The target is the PRC barrel domain of ribosome maturation factor RimM from Burkholderia thailandensis: ADEFYWVDLIGLDVVNEAGVALGKVADMIDNGVHSIMRVEYPATGKDGRPTTGERLIPFVGVYVKAVEQAAGRIVVDWEADY

The starting nanobody, numbered sequentially: QVQLQESGGGLVQPGGSLRLSCAASGLTSSNYIWSWYRQAPGKERELVATTYSRKDPDQYADSVKGRFTISRDNAKNTVSLQMNSLKPEDTAVYYCNLETFRGSYYDNYWGQGTQVTVSS

Folding the sequences together gives this model.
Amino acid sequence: ADEFYWVDLIGLDVVNEAGVALGKVADMIDNGVHSIMRVEYPATGKDGRPTTGERLIPFVGVYVKAVEQAAGRIVVDWEADY
Amino acid sequence: QVQLQESGGGLVQPGGSLRLSCAASGLTSSNYIWSWYRQAPGKERELVATTYSRKDPDQYADSVKGRFTISRDNAKNTVSLQMNSLKPEDTAVYYCNLETFRGSYYDNYWGQGTQVTVSS
């Protein structure tokens, strides 16, 4: 089985299986049960100015379908509105 | 917020069966992971089974495959663990675990545990 260090995941692009960009891995969180990717994406604030949105995506094989390190991306079964 | 209540533990002879249940009150997320864990005295807590809010296959520890079945009832916000062909090594406190995901929010809930004892 493939194993990945957290440092190797930071900065990778996260896309879903439909090709929708979900953001970049900014950090990894250990919750005692699963590793969780904290994914940041460009968003628009209430004042109309750029801000940063955040998604928490569990790093488990049901949701993480591929880690393509050479391509700089992680493919997930996840939706932007989750 | 979400509160978990386990039930269904007890004393059973080897080869017997038990059904554990865990009910969640206050669950509002559509993205969640239910798991059952167990811990025997003097041992580390171990994952037993996992079910997802999706149609993906349930997952089991090798030691319980073919004997245990995890299932969920979304209408009642419950998860169950059917335990068949029980062995003395299945003796442990069983805990239900619920993880919920919504946008930038993550929550991790644990039940209080229910004792399962398999003994002659």

All structures and outcomes here are computed predictions, with no binding experiments behind them.

Problem. Binder D56, in CDR2, touches target V62 and forms a salt bridge with K65, near the like-charged D77. How does predicted binding shift, if at all, with D56→W?

Solution. It hardly shifts, so the starting design remains the parent sequence. Tryptophan rests against target G61 and V62. Added packing and relief from repulsion may offset the lost salt bridge.

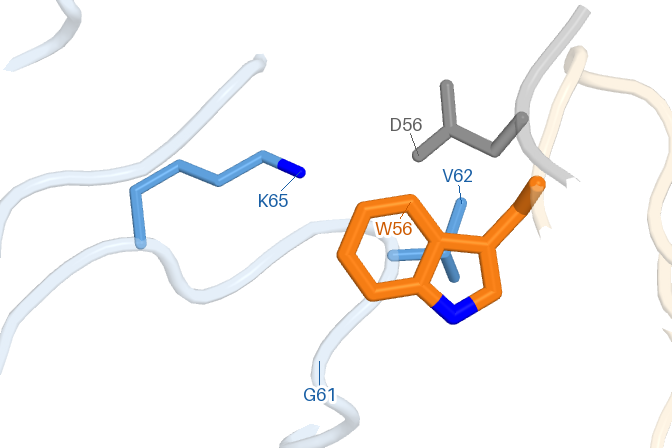
D56→W, with the old side chain gray, the new one orange, and target G61, V62 and K65 blue. Only one of the repeated predictions is pictured each time, with dashes for its possible hydrogen bonds; the text goes by what most predictions agree on, which may be fewer bonds.

Problem. Binder S53 grazes target Y63, while F101, in CDR3, nestles against I36, P58 and W78. How does S53→L/F101→W stack up against the parent sequence?

Solution. Far behind in predicted binding. No reliable bound arrangement emerges. Both side chains grow, so crowding is plausible at either site.

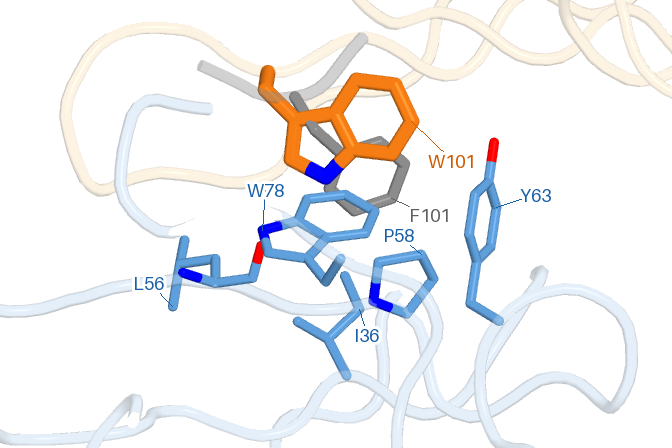
F101→W superimposed on the parent's pose, with target I36, P58 and W78.

Problem. Binder N31, in CDR1, meets target W78 and Y82. Binder D56 pairs with target K65, R102 skims Y82, and Y106 contacts target N31 and I36. Is the binder improved by N31→L/D56→N/R102→D/Y106→I?

Solution. It appears not; predicted binding worsens sharply, and the variant cannot be placed with confidence. Losing the charge at 56 and the hydrogen-bonding group at 106 may contribute.

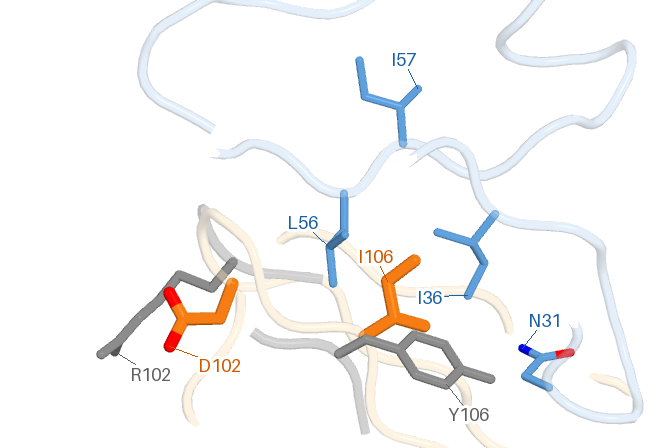
Y106→I and R102→D overlaid on the parent's pose, with target N31, I36 and L56.

Problem. Binder N31 and F101 both lean on target W78. Is N31→H/F101→W a stronger or weaker binder than the parent sequence?

Solution. Much weaker, by prediction, with no dependable docking. F101→W now features in two poor variants, hinting that this hydrophobic patch cannot fit the larger ring, though neither variant isolates it.

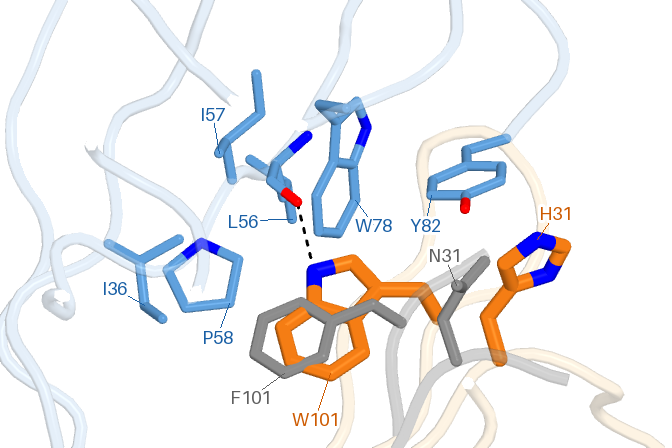
F101→W and N31→H with target I36, P58, W78 and Y82.

Problem. Binder I33 lies against target H34, P58 and Y63, and binder Y52 covers target V62. How does predicted binding shift with I33→N/Y52→I?

Solution. Steeply downward, leaving the bound position uncertain. A polar amide at 33 and the loss of the ring at 52 could each weaken nonpolar packing.

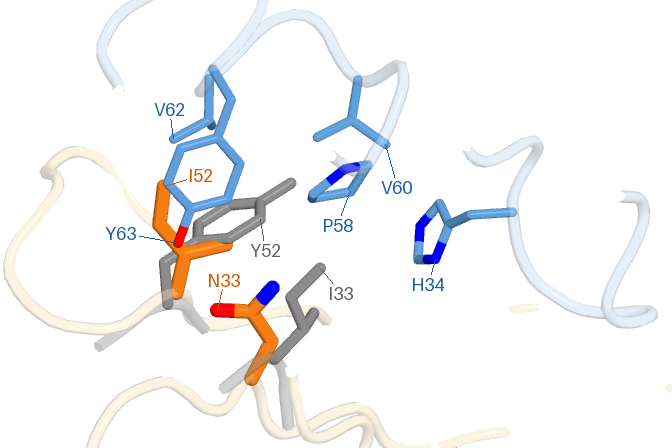
Y52→I and I33→N laid over the parent's pose, with target H34, P58, V62 and Y63.

Problem. Binder D56 contacts target V62 and K65, while binder Q59 only brushes V62. Where does D56→S/Q59→L stand against the parent sequence?

Solution. Behind it in predicted binding. S56 still touches target V62 but has no salt bridge, and L59 finds no lasting partner. Unlike tryptophan, serine may be too small to compensate for the lost bridge, although L59 could also be responsible.

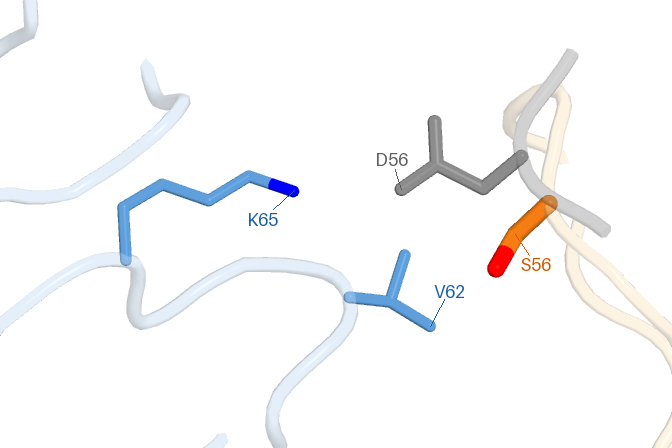
D56→S with target V62 and K65.

Problem. Binder E99 hydrogen-bonds to target N31 and H34 and touches V33. Binder Y106 also hydrogen-bonds to target N31. Does E99→Y/Y106→H improve the binder?

Solution. Apparently not; predicted binding is far worse, and no convincing complex forms. The substitutions probably disturb the hydrogen bonds around target N31, which depend on side-chain reach and direction.

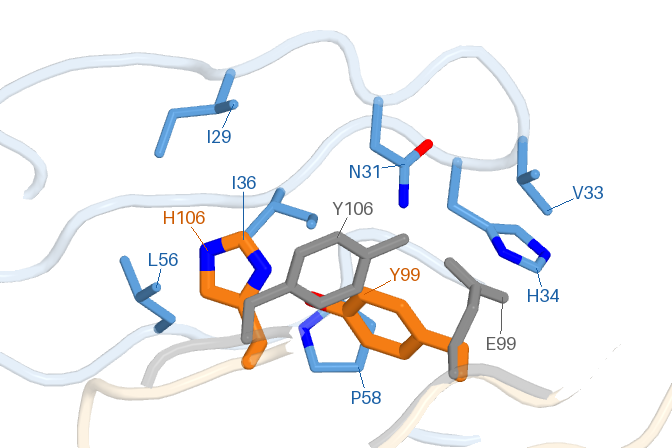
E99→Y and Y106→H superimposed on the parent's pose, with target N31, V33, H34 and I36.

Problem. Binder R102 skims target Y82, while binder Y106 rests on target I36 and N31, hydrogen-bonding to the latter. Is R102→N/Y106→Q stronger or weaker than the parent sequence?

Solution. Stronger, as predicted binding goes, and it becomes the parent sequence. Q106 keeps the hydrogen bond and packing, and N102 still only skims Y82, so the contacts do not explain the gain. Perhaps flexible glutamine makes the same bond with less strain.

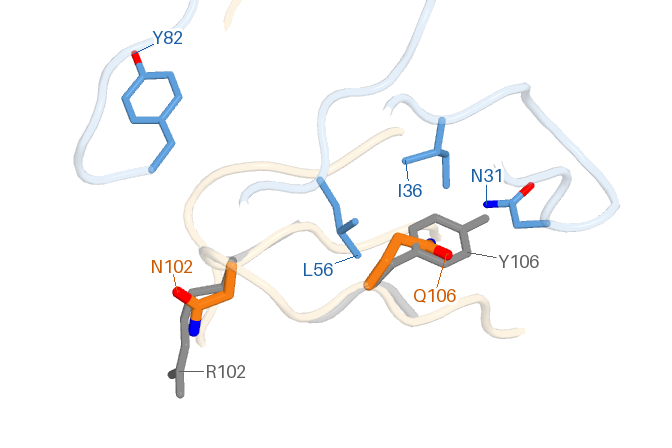
Y106→Q and R102→N with target N31, I36 and Y82.

Problem. Binder I33 now touches target H34 and P58, and binder R54 meets target Y63 and hydrogen-bonds to Y82. Binder S104 touches target E54, and Y105 grazes L56. How does predicted binding shift with I33→T/R54→K/S104→T/Y105→T?

Solution. Far downward, with no trustworthy placement. Threonine offers less nonpolar surface than isoleucine, and lysine lacks arginine's broad hydrogen-bonding head. Either might matter, but the four effects cannot be separated.

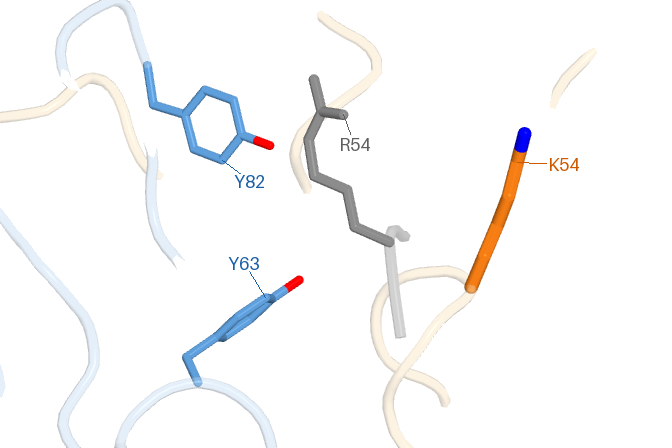
R54→K overlaid on the parent's pose, with target Y63 and Y82.

Problem. Binder Y52 sits on target V62, and binder Q106 hydrogen-bonds to target N31 and touches I36. How does Y52→Q/Q106→Y stack up against the parent sequence?

Solution. Far behind, by prediction, and its binding geometry is unresolved. Glutamine probably covers the valine poorly, and restoring Y106 may undo the earlier gain.

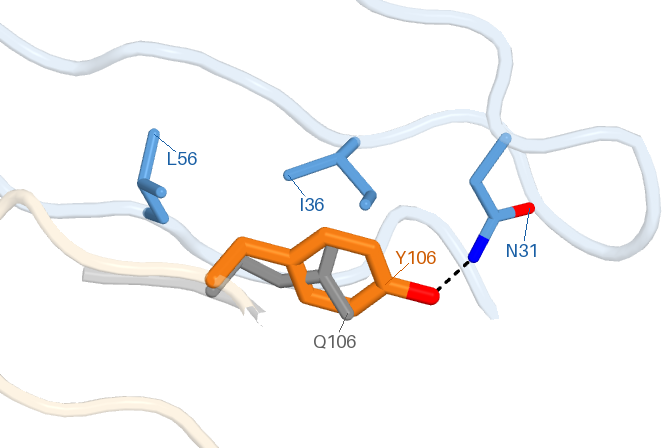
Q106→Y with target N31, I36 and L56.

Problem. Binder N31 lies against the rings of target W78 and Y82. Is the binder improved by N31→I?

Solution. It appears so; predicted binding improves, and this variant becomes the parent sequence. I31 touches the same rings, while binder R54 loses its contacts with Y82. This lone substitution earns the credit, probably because a hydrophobic side chain suits an aromatic surface better than an amide does.

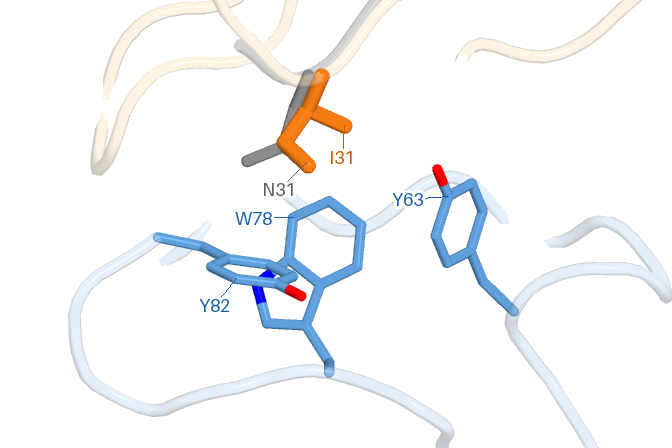
N31→I with target Y63, W78 and Y82.

Problem. Binder Y52 and D56 both touch target V62, with D56 now lacking its salt bridge. Binder N97 and Y105 graze target V33 and L56, respectively. Is Y52→F/D56→E/N97→L/Y105→R stronger or weaker than the parent sequence?

Solution. It is predicted to be stronger, and all four substitutions carry forward. F52 and E56 stay on target V62, E56 pairs with K65 despite nearby D77, and L97 settles against V33, while R105 remains peripheral. Binder S53 and R54 gain hydrogen bonds to target Y63 and Y82, respectively. Glutamate's longer reach and leucine's nonpolar contact are plausible contributors, though neither is isolated.

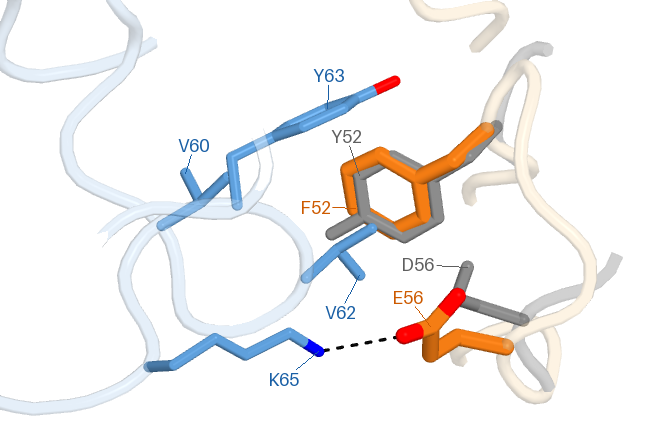
D56→E and Y52→F with target V62, Y63 and K65.

Problem. Binder F52 covers target V62, and binder S53 hydrogen-bonds to target Y63. Binder R54 and E56 form salt bridges with target D77 and K65, respectively. How does predicted binding shift with F52→H/S53→D/R54→A/E56→F?

Solution. Sharply downward. H52 touches target V62 and Y63, and F56 lies on V62, K65 and D77, but D53 loses the hydrogen bond and A54 has no stable contact. Packing apparently cannot replace so much of CDR2's polar network.

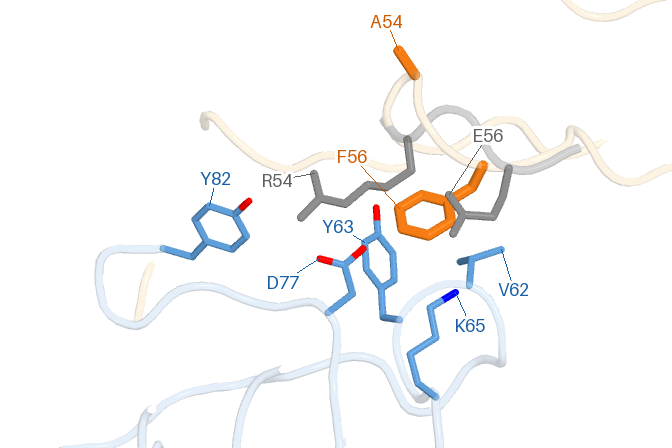
E56→F and R54→A with target V62, Y63, K65, D77 and Y82.

Problem. Binder E56 pairs with target K65, L97 touches target V33, and Q106 hydrogen-bonds to target N31, while N102 has no steady partner. How does E56→D/L97→N/N102→R/Q106→Y compare with the parent sequence?

Solution. It falls far behind in predicted binding. D56 loses the salt bridge, N97 still touches V33, and R102 skims Y82. Y106 bonds to target N31, but binder N108 loses its bond to that residue's backbone, and binder S53 and R54 also lose hydrogen bonds. A shorter acid and a bulkier residue at 106 may both unsettle their neighbors.

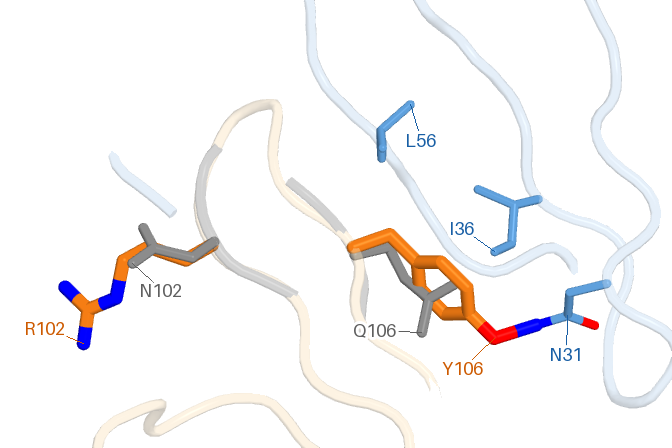
Q106→Y and N102→R with target N31, I36 and L56.

Problem. Binder F52 rests on target V62, and binder Q106 hydrogen-bonds to target N31. Does F52→Y/Q106→Y improve the binder?

Solution. It appears not; predicted binding drops greatly. Both tyrosines keep those contacts, and Y106 adds target I36. However, binder N108 loses its hydrogen bonds to target N31, and binder R54 loses packing against target D77. Tyrosine at 106 may displace N108, though the added hydroxyl at 52 could share the blame.

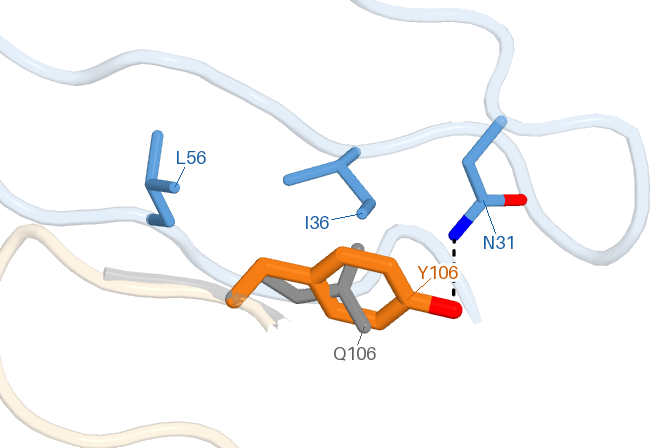
Q106→Y beside target N31, I36 and L56.

Problem. Binder L97 leans on target V33, and binder S104 on target E54. Is L97→I/S104→N stronger or weaker than the parent sequence?

Solution. Weaker, by prediction, so the parent sequence stays. N104 keeps contact with E54, but I97 scarcely reaches V33. Isoleucine branches closer to the backbone and may fit less well, although N104 could also contribute.

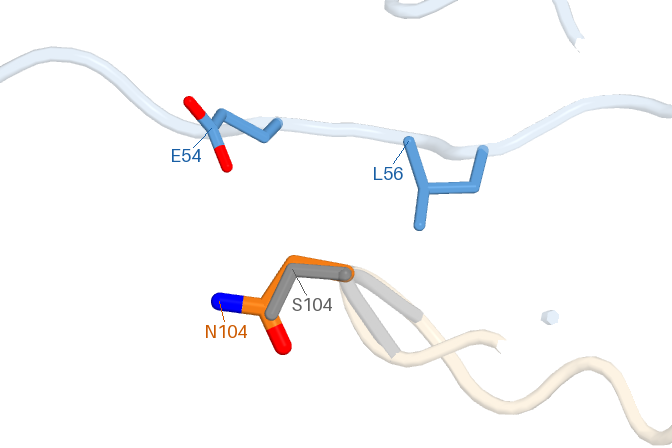
S104→N with target E54 and L56.

The best design, predicted to bind far better than the start, carries N31→I/Y52→F/D56→E/N97→L/R102→N/Y105→R/Y106→Q: QVQLQESGGGLVQPGGSLRLSCAASGLTSSIYIWSWYRQAPGKERELVATTFSRKEPDQYADSVKGRFTISRDNAKNTVSLQMNSLKPEDTAVYYCLLETFNGSRQDNYWGQGTQVTVSS

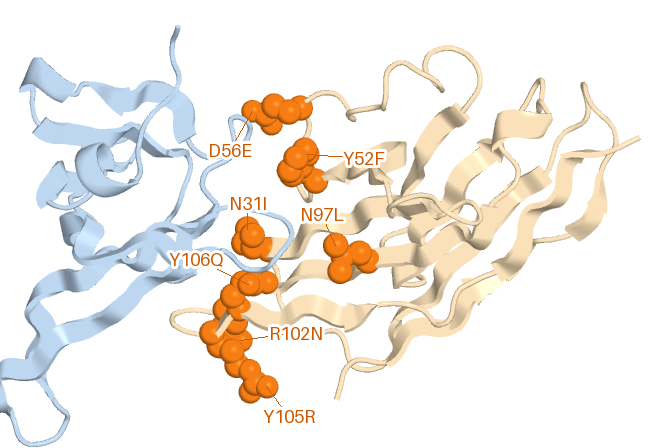
The final complex, with the target pale blue, the binder pale orange, and side chains that differ from the start as orange spheres.

For this target, the predictions favor well-fitted hydrophobic side chains: binder I31 against target W78 and Y82, F101 against I36, P58 and W78, I33 against H34, F52 against V62, and L97 against V33. Only the benefit of I31 is shown in isolation.

They also favor polar partners with suitable reach. Binder R54 and E56 complement target D77 and K65, and S53 bonds to target Y63. Binder E99, Q106 and N108 hydrogen-bond to target N31, while binder G103 makes backbone bonds to target L56 and Y82.

On the evidence of combined substitutions, the predictions disfavor tryptophan at binder position 101, a return to tyrosine at 106, small polar residues at 33, losing the ring at 52, and stripping CDR2 of both salt bridges.